Minibinder designs against a Niastella cytochrome c domain-containing protein

Sequence of the target, a cytochrome c domain-containing protein from Niastella: MVKKALIMAFLMANSCWLVFAQNNSLAQSMKRGQEVFNATCIVCHKENGQGQPGVYPPLANSDFLLKDSKRAIGIVLNGLNGEITVNGKIYNLDMPAQKQLTDQQVTDVLNFVRNSWGNKSKPVNVKQVIAARK

Sequence of the starting 90-residue minibinder: SLSAAIQIMKMMMMASILLMILLMKYIMKLMRRLRRGGGGEKERREIREDIKELMMVLKMQMKFFKMHMKQLKEMEKELEKEQKKKKLKQ

Here is the predicted structure of the unmutated complex.
Amino acid sequence: MVKKALIMAFLMANSCWLVFAQNNSLAQSMKRGQEVFNATCIVCHKENGQGQPGVYPPLANSDFLLKDSKRAIGIVLNGLNGEITVNGKIYNLDMPAQKQLTDQQVTDVLNFVRNSWGNKSKPVNVKQVIAARK
Amino acid sequence: SLSAAIQIMKMMMMASILLMILLMKYIMKLMRRLRRGGGGEKERREIREDIKELMMVLKMQMKFFKMHMKQLKEMEKELEKEQKKKKLKQ
Repeated sequence: MVKKALIMAFLMANSCWLVFAQNNSLAQSMKRGQEVFNATCIVCHKENGQGQPGVYPPLANSDFLLKDSKRAIGIVLNGLNGEITVNGKIYNLDMPAQKQLTDQQVTDVLNFVRNSWGNKSKPVNVKQVIAARK
Repeated sequence: SLSAAIQIMKMMMMASILLMILLMKYIMKLMRRLRRGGGGEKERREIREDIKELMMVLKMQMKFFKMHMKQLKEMEKELEKEQKKKKLKQ
């Protein structure tokens, strides 16, 4: 009885720590990412990520943004050319590469936009950005 | 807030210390039972297995505690940066 109680306490305490720490890590990444967004992305995608109809695709509630994190990383690093479909609507305006952003800044801005304005997604890890920039 | 999160995690660290103390106390209790020599072979074997298992859990908790200390220190550094940045924006 005592042994089982101690093992259960061990499992519960460390599970609580893991969940709590992960949630706070994402929140901090999003805070930093908002600053990057406001300095770099907001002119086109606008304050609430709504974009501009027919011109700049929305990031808010965006099927395209959420479907593929690796693609999203690549677009920020290398830009986007050609036609895409976002929430059933066609956009064909090129997006410039943001090569001036650090790996951490790219990570943080993606965590911000992919978890804001109705979006919810798994956090992007800076190692994924490092790998993509190679 | 990051400050509130740090305080909650400090409380979790204190609970971790208590857990390690309770583990050590129970392991010592089982070791004393084994030294007294009472009971049959099956009971003594079960006590040795329990000691072995609990020692492993204690070692793992000590490793997690060290890792959690590192994470907490990183969060404290981030809070310090956040506060500095806020003052410079004034």

All structures and binding effects described here are computed rather than measured, and experiments would be needed to confirm them.

The first design makes I8→V + K85→A in the starting binder, which serves as the initial reference, and predicted affinity is lower. On binder helix 1, V8 still rests against target F20, though with one carbon fewer to cover the ring. On helix 2, alanine cannot replace the salt bridge from K85 to target E35. Either the smaller hydrophobic side chain or the missing charge pair could account for the result.

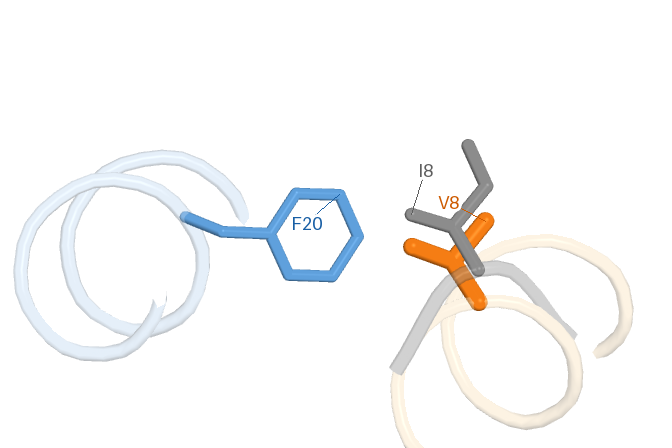
I8→V beside target F20, with the old side chain in gray, the new one in orange and the target in blue. Here and below, any dashes link polar atoms that lie close in one sampled model; the description keeps to bonds found in a majority of the models.

M13→Q + E78→I gives a predicted loss. Binder M13 on helix 1 lies against target W17, which the more polar glutamine only grazes. On helix 2, isoleucine gives up the salt bridge from E78 to target R32 and makes just marginal contact with target Q28 and R32. Both substitutions appear to give up an interaction for little in return.

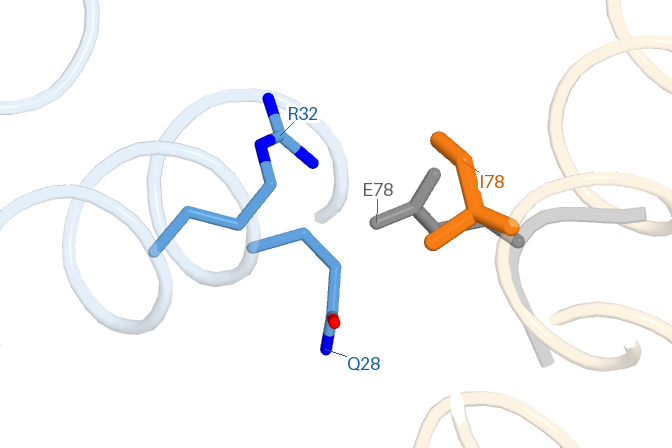
E78→I with target Q28 and R32.

With D50→E + E53→Q, the binder is much less likely to bind, by the model. In the reference, these two acidic residues on helix 2 both form salt bridges with target K3. One substitution lengthens an acid and the other removes a charge, so the pairing with the lysine may be disturbed twice over. The model cannot place this design reliably, leaving its new contacts unknown.

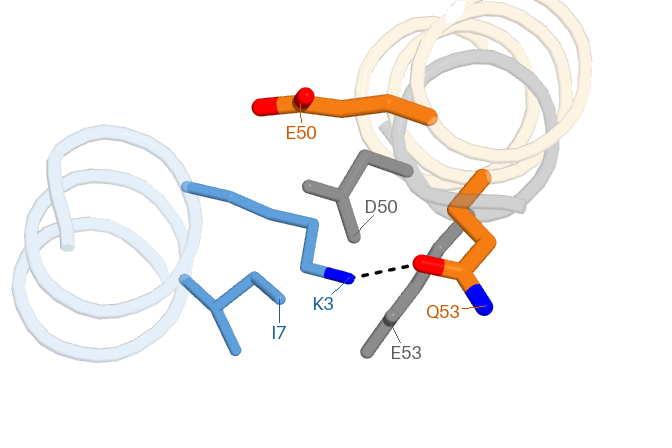
D50→E + E53→Q with target K3 and I7.

Predicted affinity is lower for M12→Y + L22→I, both on helix 1. Binder M12 contacts the rings of target W17 and F20. Tyrosine keeps W17, touches target A13, and hydrogen bonds to the A13 backbone and to target N14, but it leaves F20. Position 22 only brushes target L6 in either form, and binder Y26 loses its contact with target K3. The added hydrogen bonds apparently do not make up for the lost packing.

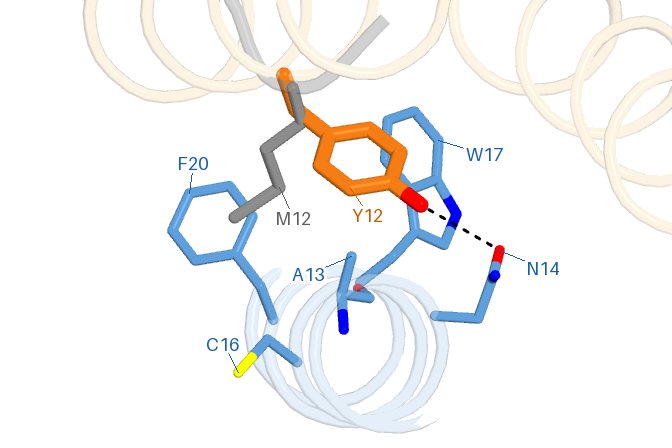
M12→Y among target A13, N14, C16, W17 and F20.

M12→F + V57→L brings a predicted gain and becomes the reference. Binder F12 keeps both target W17 and F20 and adds C16, while the longer L57 on helix 2 reaches target I7 as well as F10. Elsewhere, binder M67, Q71 and E78 gain packing against target W17, A21 and R32, respectively, though W17 loses its contact with binder M13 and its hydrogen bonds to H68 and Q71. Broader nonpolar coverage is a plausible explanation. Phenylalanine may suit this site better than tyrosine because it has no hydroxyl to satisfy, but its effect cannot be separated from that of L57.

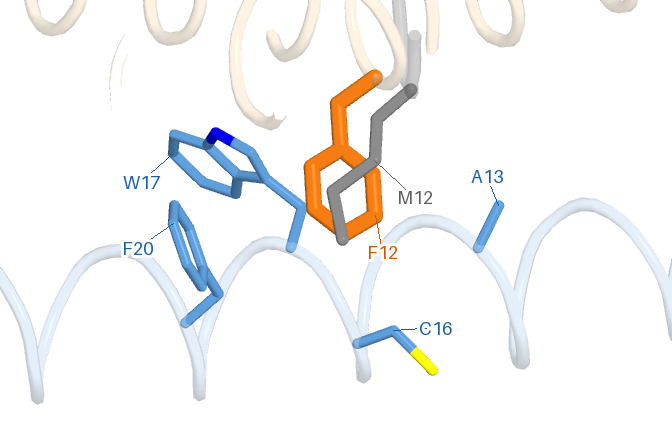
M12→F among target A13, C16, W17 and F20.

L57→Q + E82→L, on helix 2, produces a large predicted loss. Glutamine puts a polar amide where L57 meets the hydrophobic target residues I7 and F10, and leucine removes the charge that pairs E82 with target K31. No dependable bound structure emerges, but each substitution looks chemically mismatched to its site.

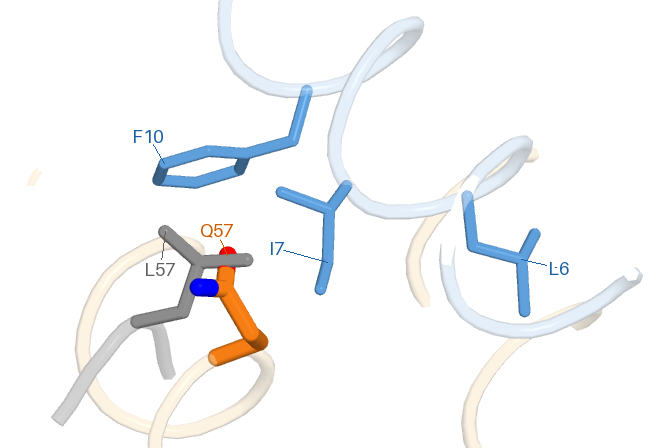
L57→Q with target L6, I7 and F10.

For L23→I + Q61→H, predicted affinity is far lower. In the reference, L23 on helix 1 touches target L6, and Q61 on helix 2 lies against target F10 while hydrogen bonding to N14. Isoleucine branches closer to the backbone than leucine, and histidine holds its polar atoms in a rigid ring. Shape may therefore matter even where broad chemistry is kept, though the new complex is too uncertain to show this.

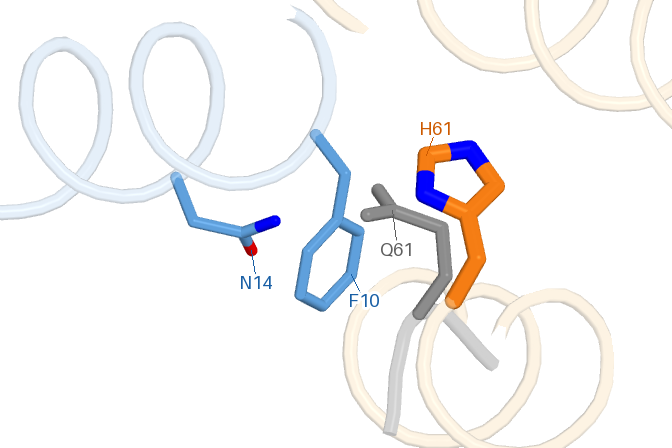
Q61→H with target F10 and N14.

The model rates L57→V + F64→E as much less likely to bind and finds no convincing placement for it. Binder F64 on helix 2 spans target F10, N14 and W17, so glutamate would set a charge between two aromatic side chains. Valine at 57 is compatible with a bound structure in the starting design, which makes F64→E the stronger suspect, although shortening L57 probably also gives up target I7.

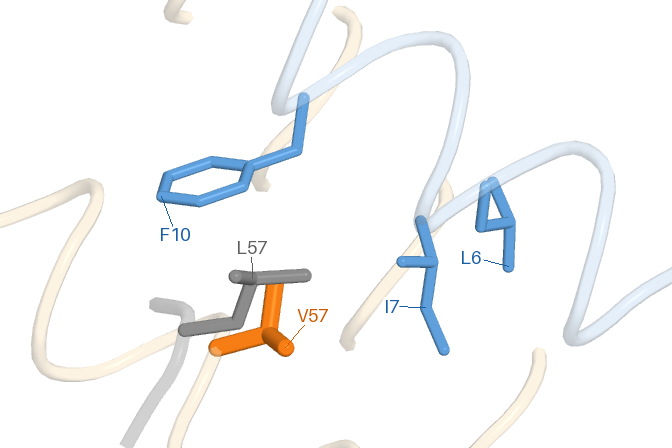
L57→V with target L6, I7 and F10.

A large predicted loss follows A5→Y + E78→W. The small A5 on helix 1 sits against target F20, where a tyrosine may not have room. Tryptophan at 78 adds bulk and cannot keep the salt bridge to target R32. These are inferences from the reference, since the position of the altered binder is unresolved.

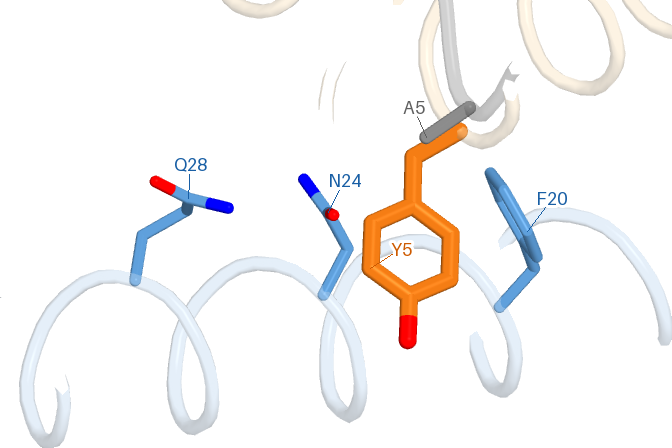
A5→Y laid onto the reference pose, with target F20, N24 and Q28.

D50→L + E78→L has much lower predicted affinity, with no trustworthy arrangement on the target. The binder's two acids both pack against and pair with basic target residues, D50 with K3 and E78 with R32. Leucine could in principle touch the carbon chains of lysine and arginine, but it offers nothing to their charges. Losing salt bridges at both ends of the interface is a likely cause.

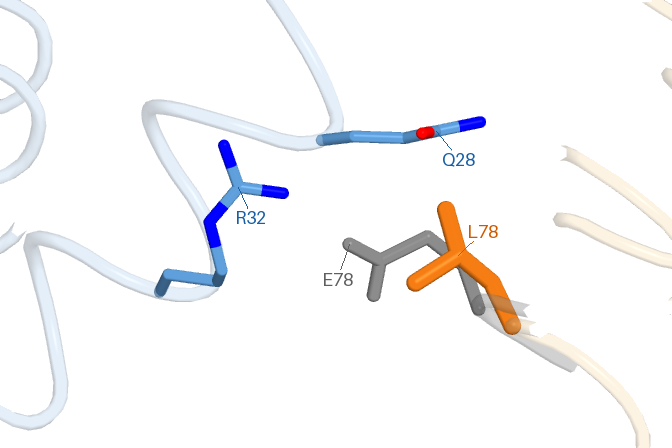
E78→L with target Q28 and R32.

L19→A + L22→H, on helix 1, leaves the binder far less likely to bind, by the model. Alanine removes most of the side chain with which L19 covers target A9 and F10, and histidine brings a polar ring near target L6. The new contacts cannot be established. Because L22 is only peripheral, the lost L19 packing may matter more.

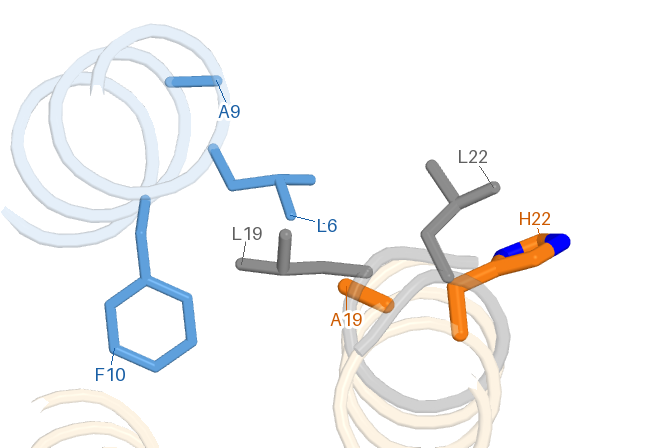
L19→A + L22→H with target L6, A9 and F10.

Predicted affinity is higher with M9→Q + E41→R, and both substitutions pass into the reference. On helix 1, M9 touches target W17 and F20, whereas Q9 stays against W17 and hydrogen bonds to it. Binder H68 regains its hydrogen bond to W17, Q71 packs against the same ring, and F64 reaches target L18, while E78 loses its packing against target R32. Glutamine may suit a tryptophan, which offers both a ring face and a polar NH. Position 41 on helix 2 has no lasting target contact before or after, so contacts do not explain any share it has in the result.

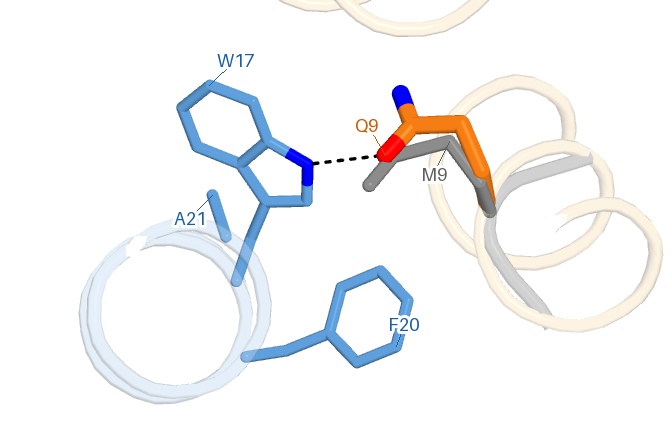
M9→Q with target W17, F20 and A21.

L2→F + F12→N results in a large predicted loss, and the model does not settle on a complex. Binder L2, at the start of helix 1, only skims target Q28, but F12 covers target C16, W17 and F20. A short, polar asparagine would probably leave much of that hydrophobic patch exposed.

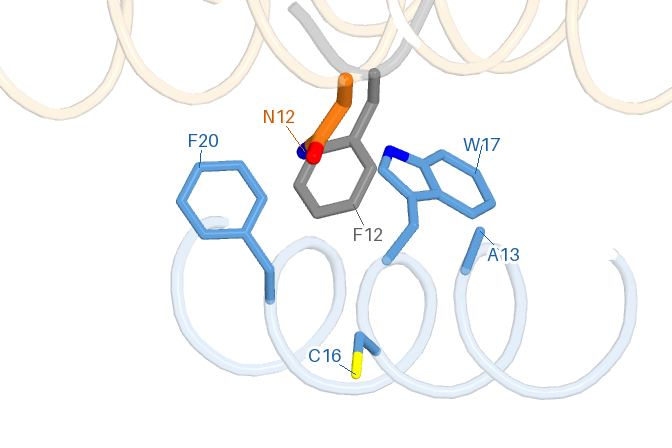
F12→N among target A13, C16, W17 and F20.

The design with Q9→L + L54→Q is much less likely to bind, by the model. Leucine cannot make the hydrogen bond from Q9 to target W17, and glutamine replaces the nonpolar helix 2 side chain that lies along target K3. Since nonpolar methionine at 9 allows a bound structure earlier, the missing hydrogen bond may be only part of the cause. There is no reliable structure to decide the matter.

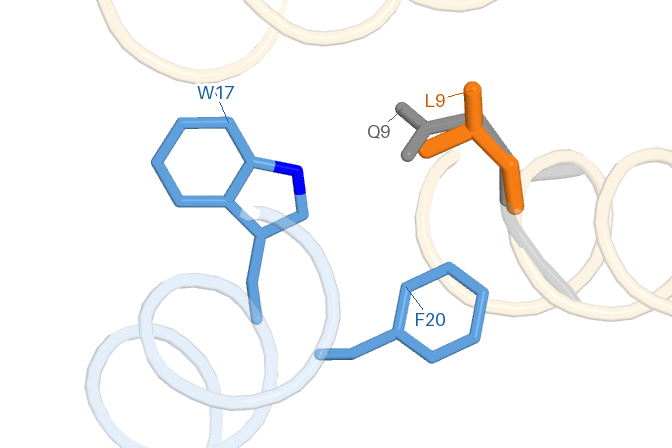
Q9→L with target W17 and F20.

Q9→R + K85→R lowers predicted affinity sharply and leaves the binding geometry undetermined. Arginine at 85 keeps the positive charge that pairs with target E35, whereas at 9 it introduces a long, charged side chain beside target W17. The latter seems the more disruptive substitution, though neither is tested alone.

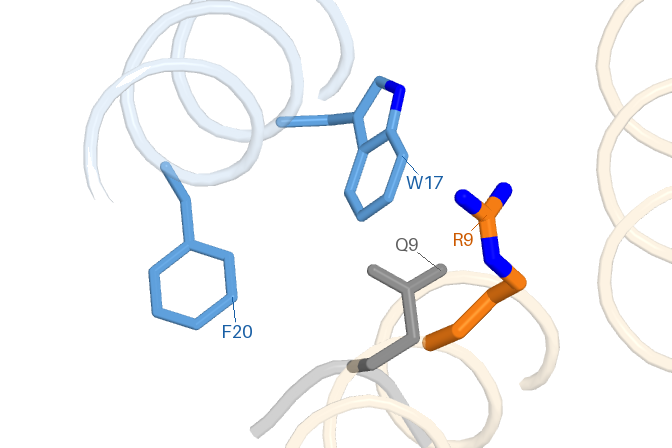
Q9→R with target W17 and F20.

With A5→L + Y26→I, the predicted loss is large. Binder Y26 on helix 1 spreads across target V2, K3 and L6, a surface that isoleucine is unlikely to cover as well. Leucine at 5, like tyrosine before it, may crowd target F20. The model offers no firm placement, and both enlargements of A5 come with a second substitution, so a size limit there remains tentative.

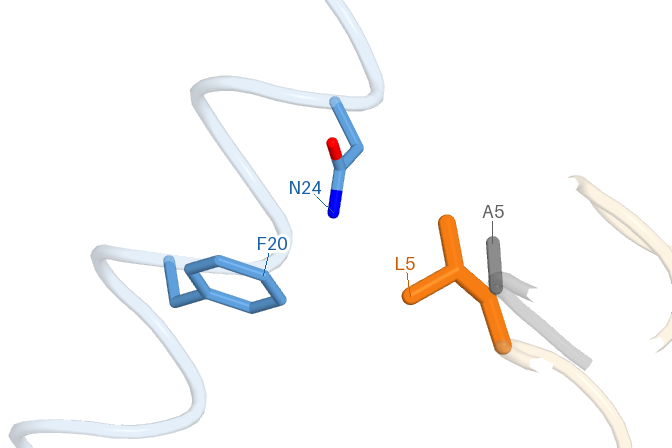
A5→L with target F20 and N24.

H68→Q + Q71→Y, on helix 2, is more likely to bind, by the model, and is carried forward as the reference. Q68 keeps contact with target W17 but lacks the histidine's hydrogen bond. Where Q71 touches only W17, Y71 lies against target W17 and A21 and hydrogen bonds to N24, S25 and the backbone of A21 and S25. Tyrosine seems well matched to this boundary between nonpolar and polar surface, offering a ring to one and a hydroxyl to the other, although Q68 may contribute too.

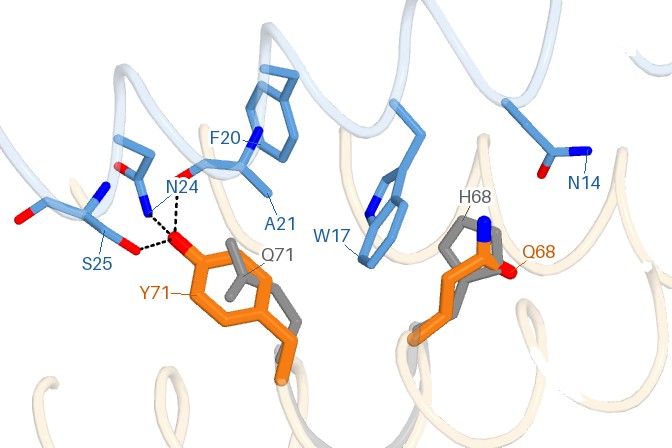
H68→Q + Q71→Y with target N14, W17, F20, A21, N24 and S25.

Predicted affinity is much lower for F12→K + L22→M, which has no well-defined bound structure. Lysine replaces the binder's aromatic ring at target C16, W17 and F20 with a flexible, charged chain. Methionine is a mild change at a position that hardly reaches target L6. As with asparagine, the likelier problem is a polar group at 12 facing a hydrophobic patch.

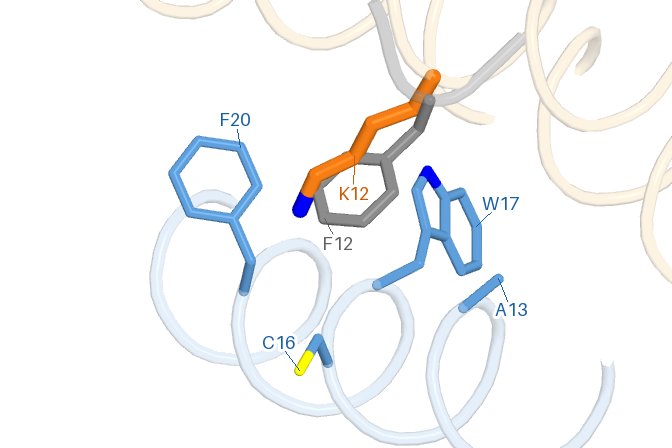
F12→K among target A13, C16, W17 and F20.

L2→F + Q9→S gives a large predicted loss. Binder F2 touches target Q28, as L2 does in the current reference, but the short S9 loses the hydrogen bond to target W17 and only grazes F20. Binder A5 also comes away from F20, and Y71 loses its hydrogen bonds to the backbone of target A21 and S25. This suggests that substitutions on helix 1 can shift how both helices sit.

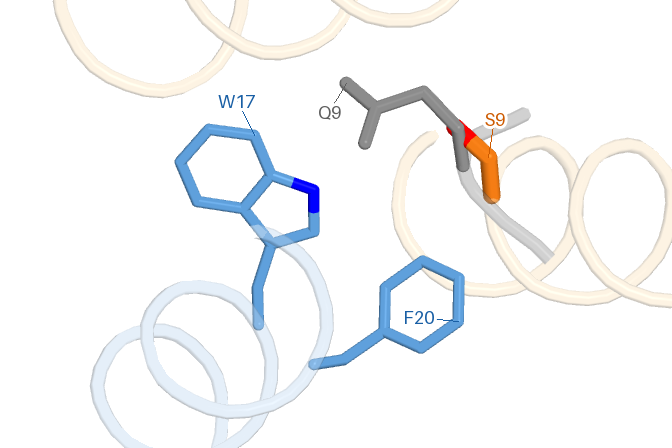
Q9→S with target W17 and F20.

The best design overall carries M9→Q + M12→F + E41→R + V57→L + H68→Q + Q71→Y. Its predicted affinity is much higher than that of the starting binder, and its interface is modelled with confidence. Its sequence is: SLSAAIQIQKMFMMASILLMILLMKYIMKLMRRLRRGGGGRKERREIREDIKELMMLLKMQMKFFKMQMKYLKEMEKELEKEQKKKKLKQ

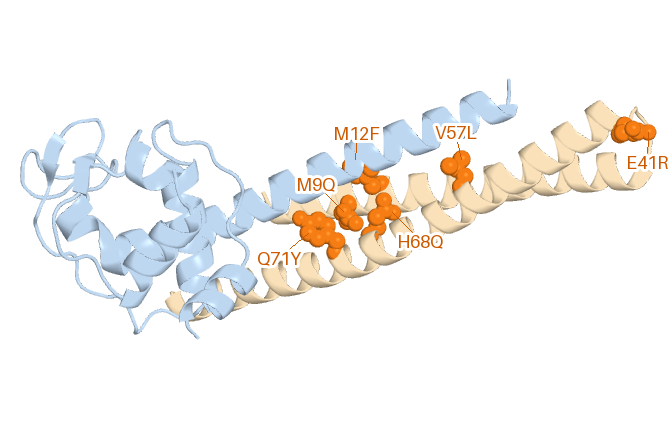
The final complex, with the target in pale blue, the binder in pale orange and the side chains that differ from the start as orange spheres.

The predictions favor a binder that covers the target's hydrophobic helical face, especially F10, W17 and F20. On the binder, that means phenylalanine at 12 and 64, leucine at 19, 23 and 57, tyrosine at 26, isoleucine at 8 and probably a small residue at 5. Polar groups are favored where they have a specific partner: binder Q9 with target W17, Q61 with N14, and Y71 with N24 and S25. At the ends of the interface, the predictions favor complementary charges, with binder D50 and E53 joining L54 around target K3, and binder E78, E82 and K85 facing target R32, K31 and E35, respectively.

Because substitutions come in pairs, these preferences are inferences for any single position. The changes to avoid, by the model, are polar or charged residues at binder positions 12, 57 and 64, nonpolar replacements for the salt bridges, added bulk at 5, trimming of the side chains at 19 and 26, and leucine, arginine or serine in place of Q9.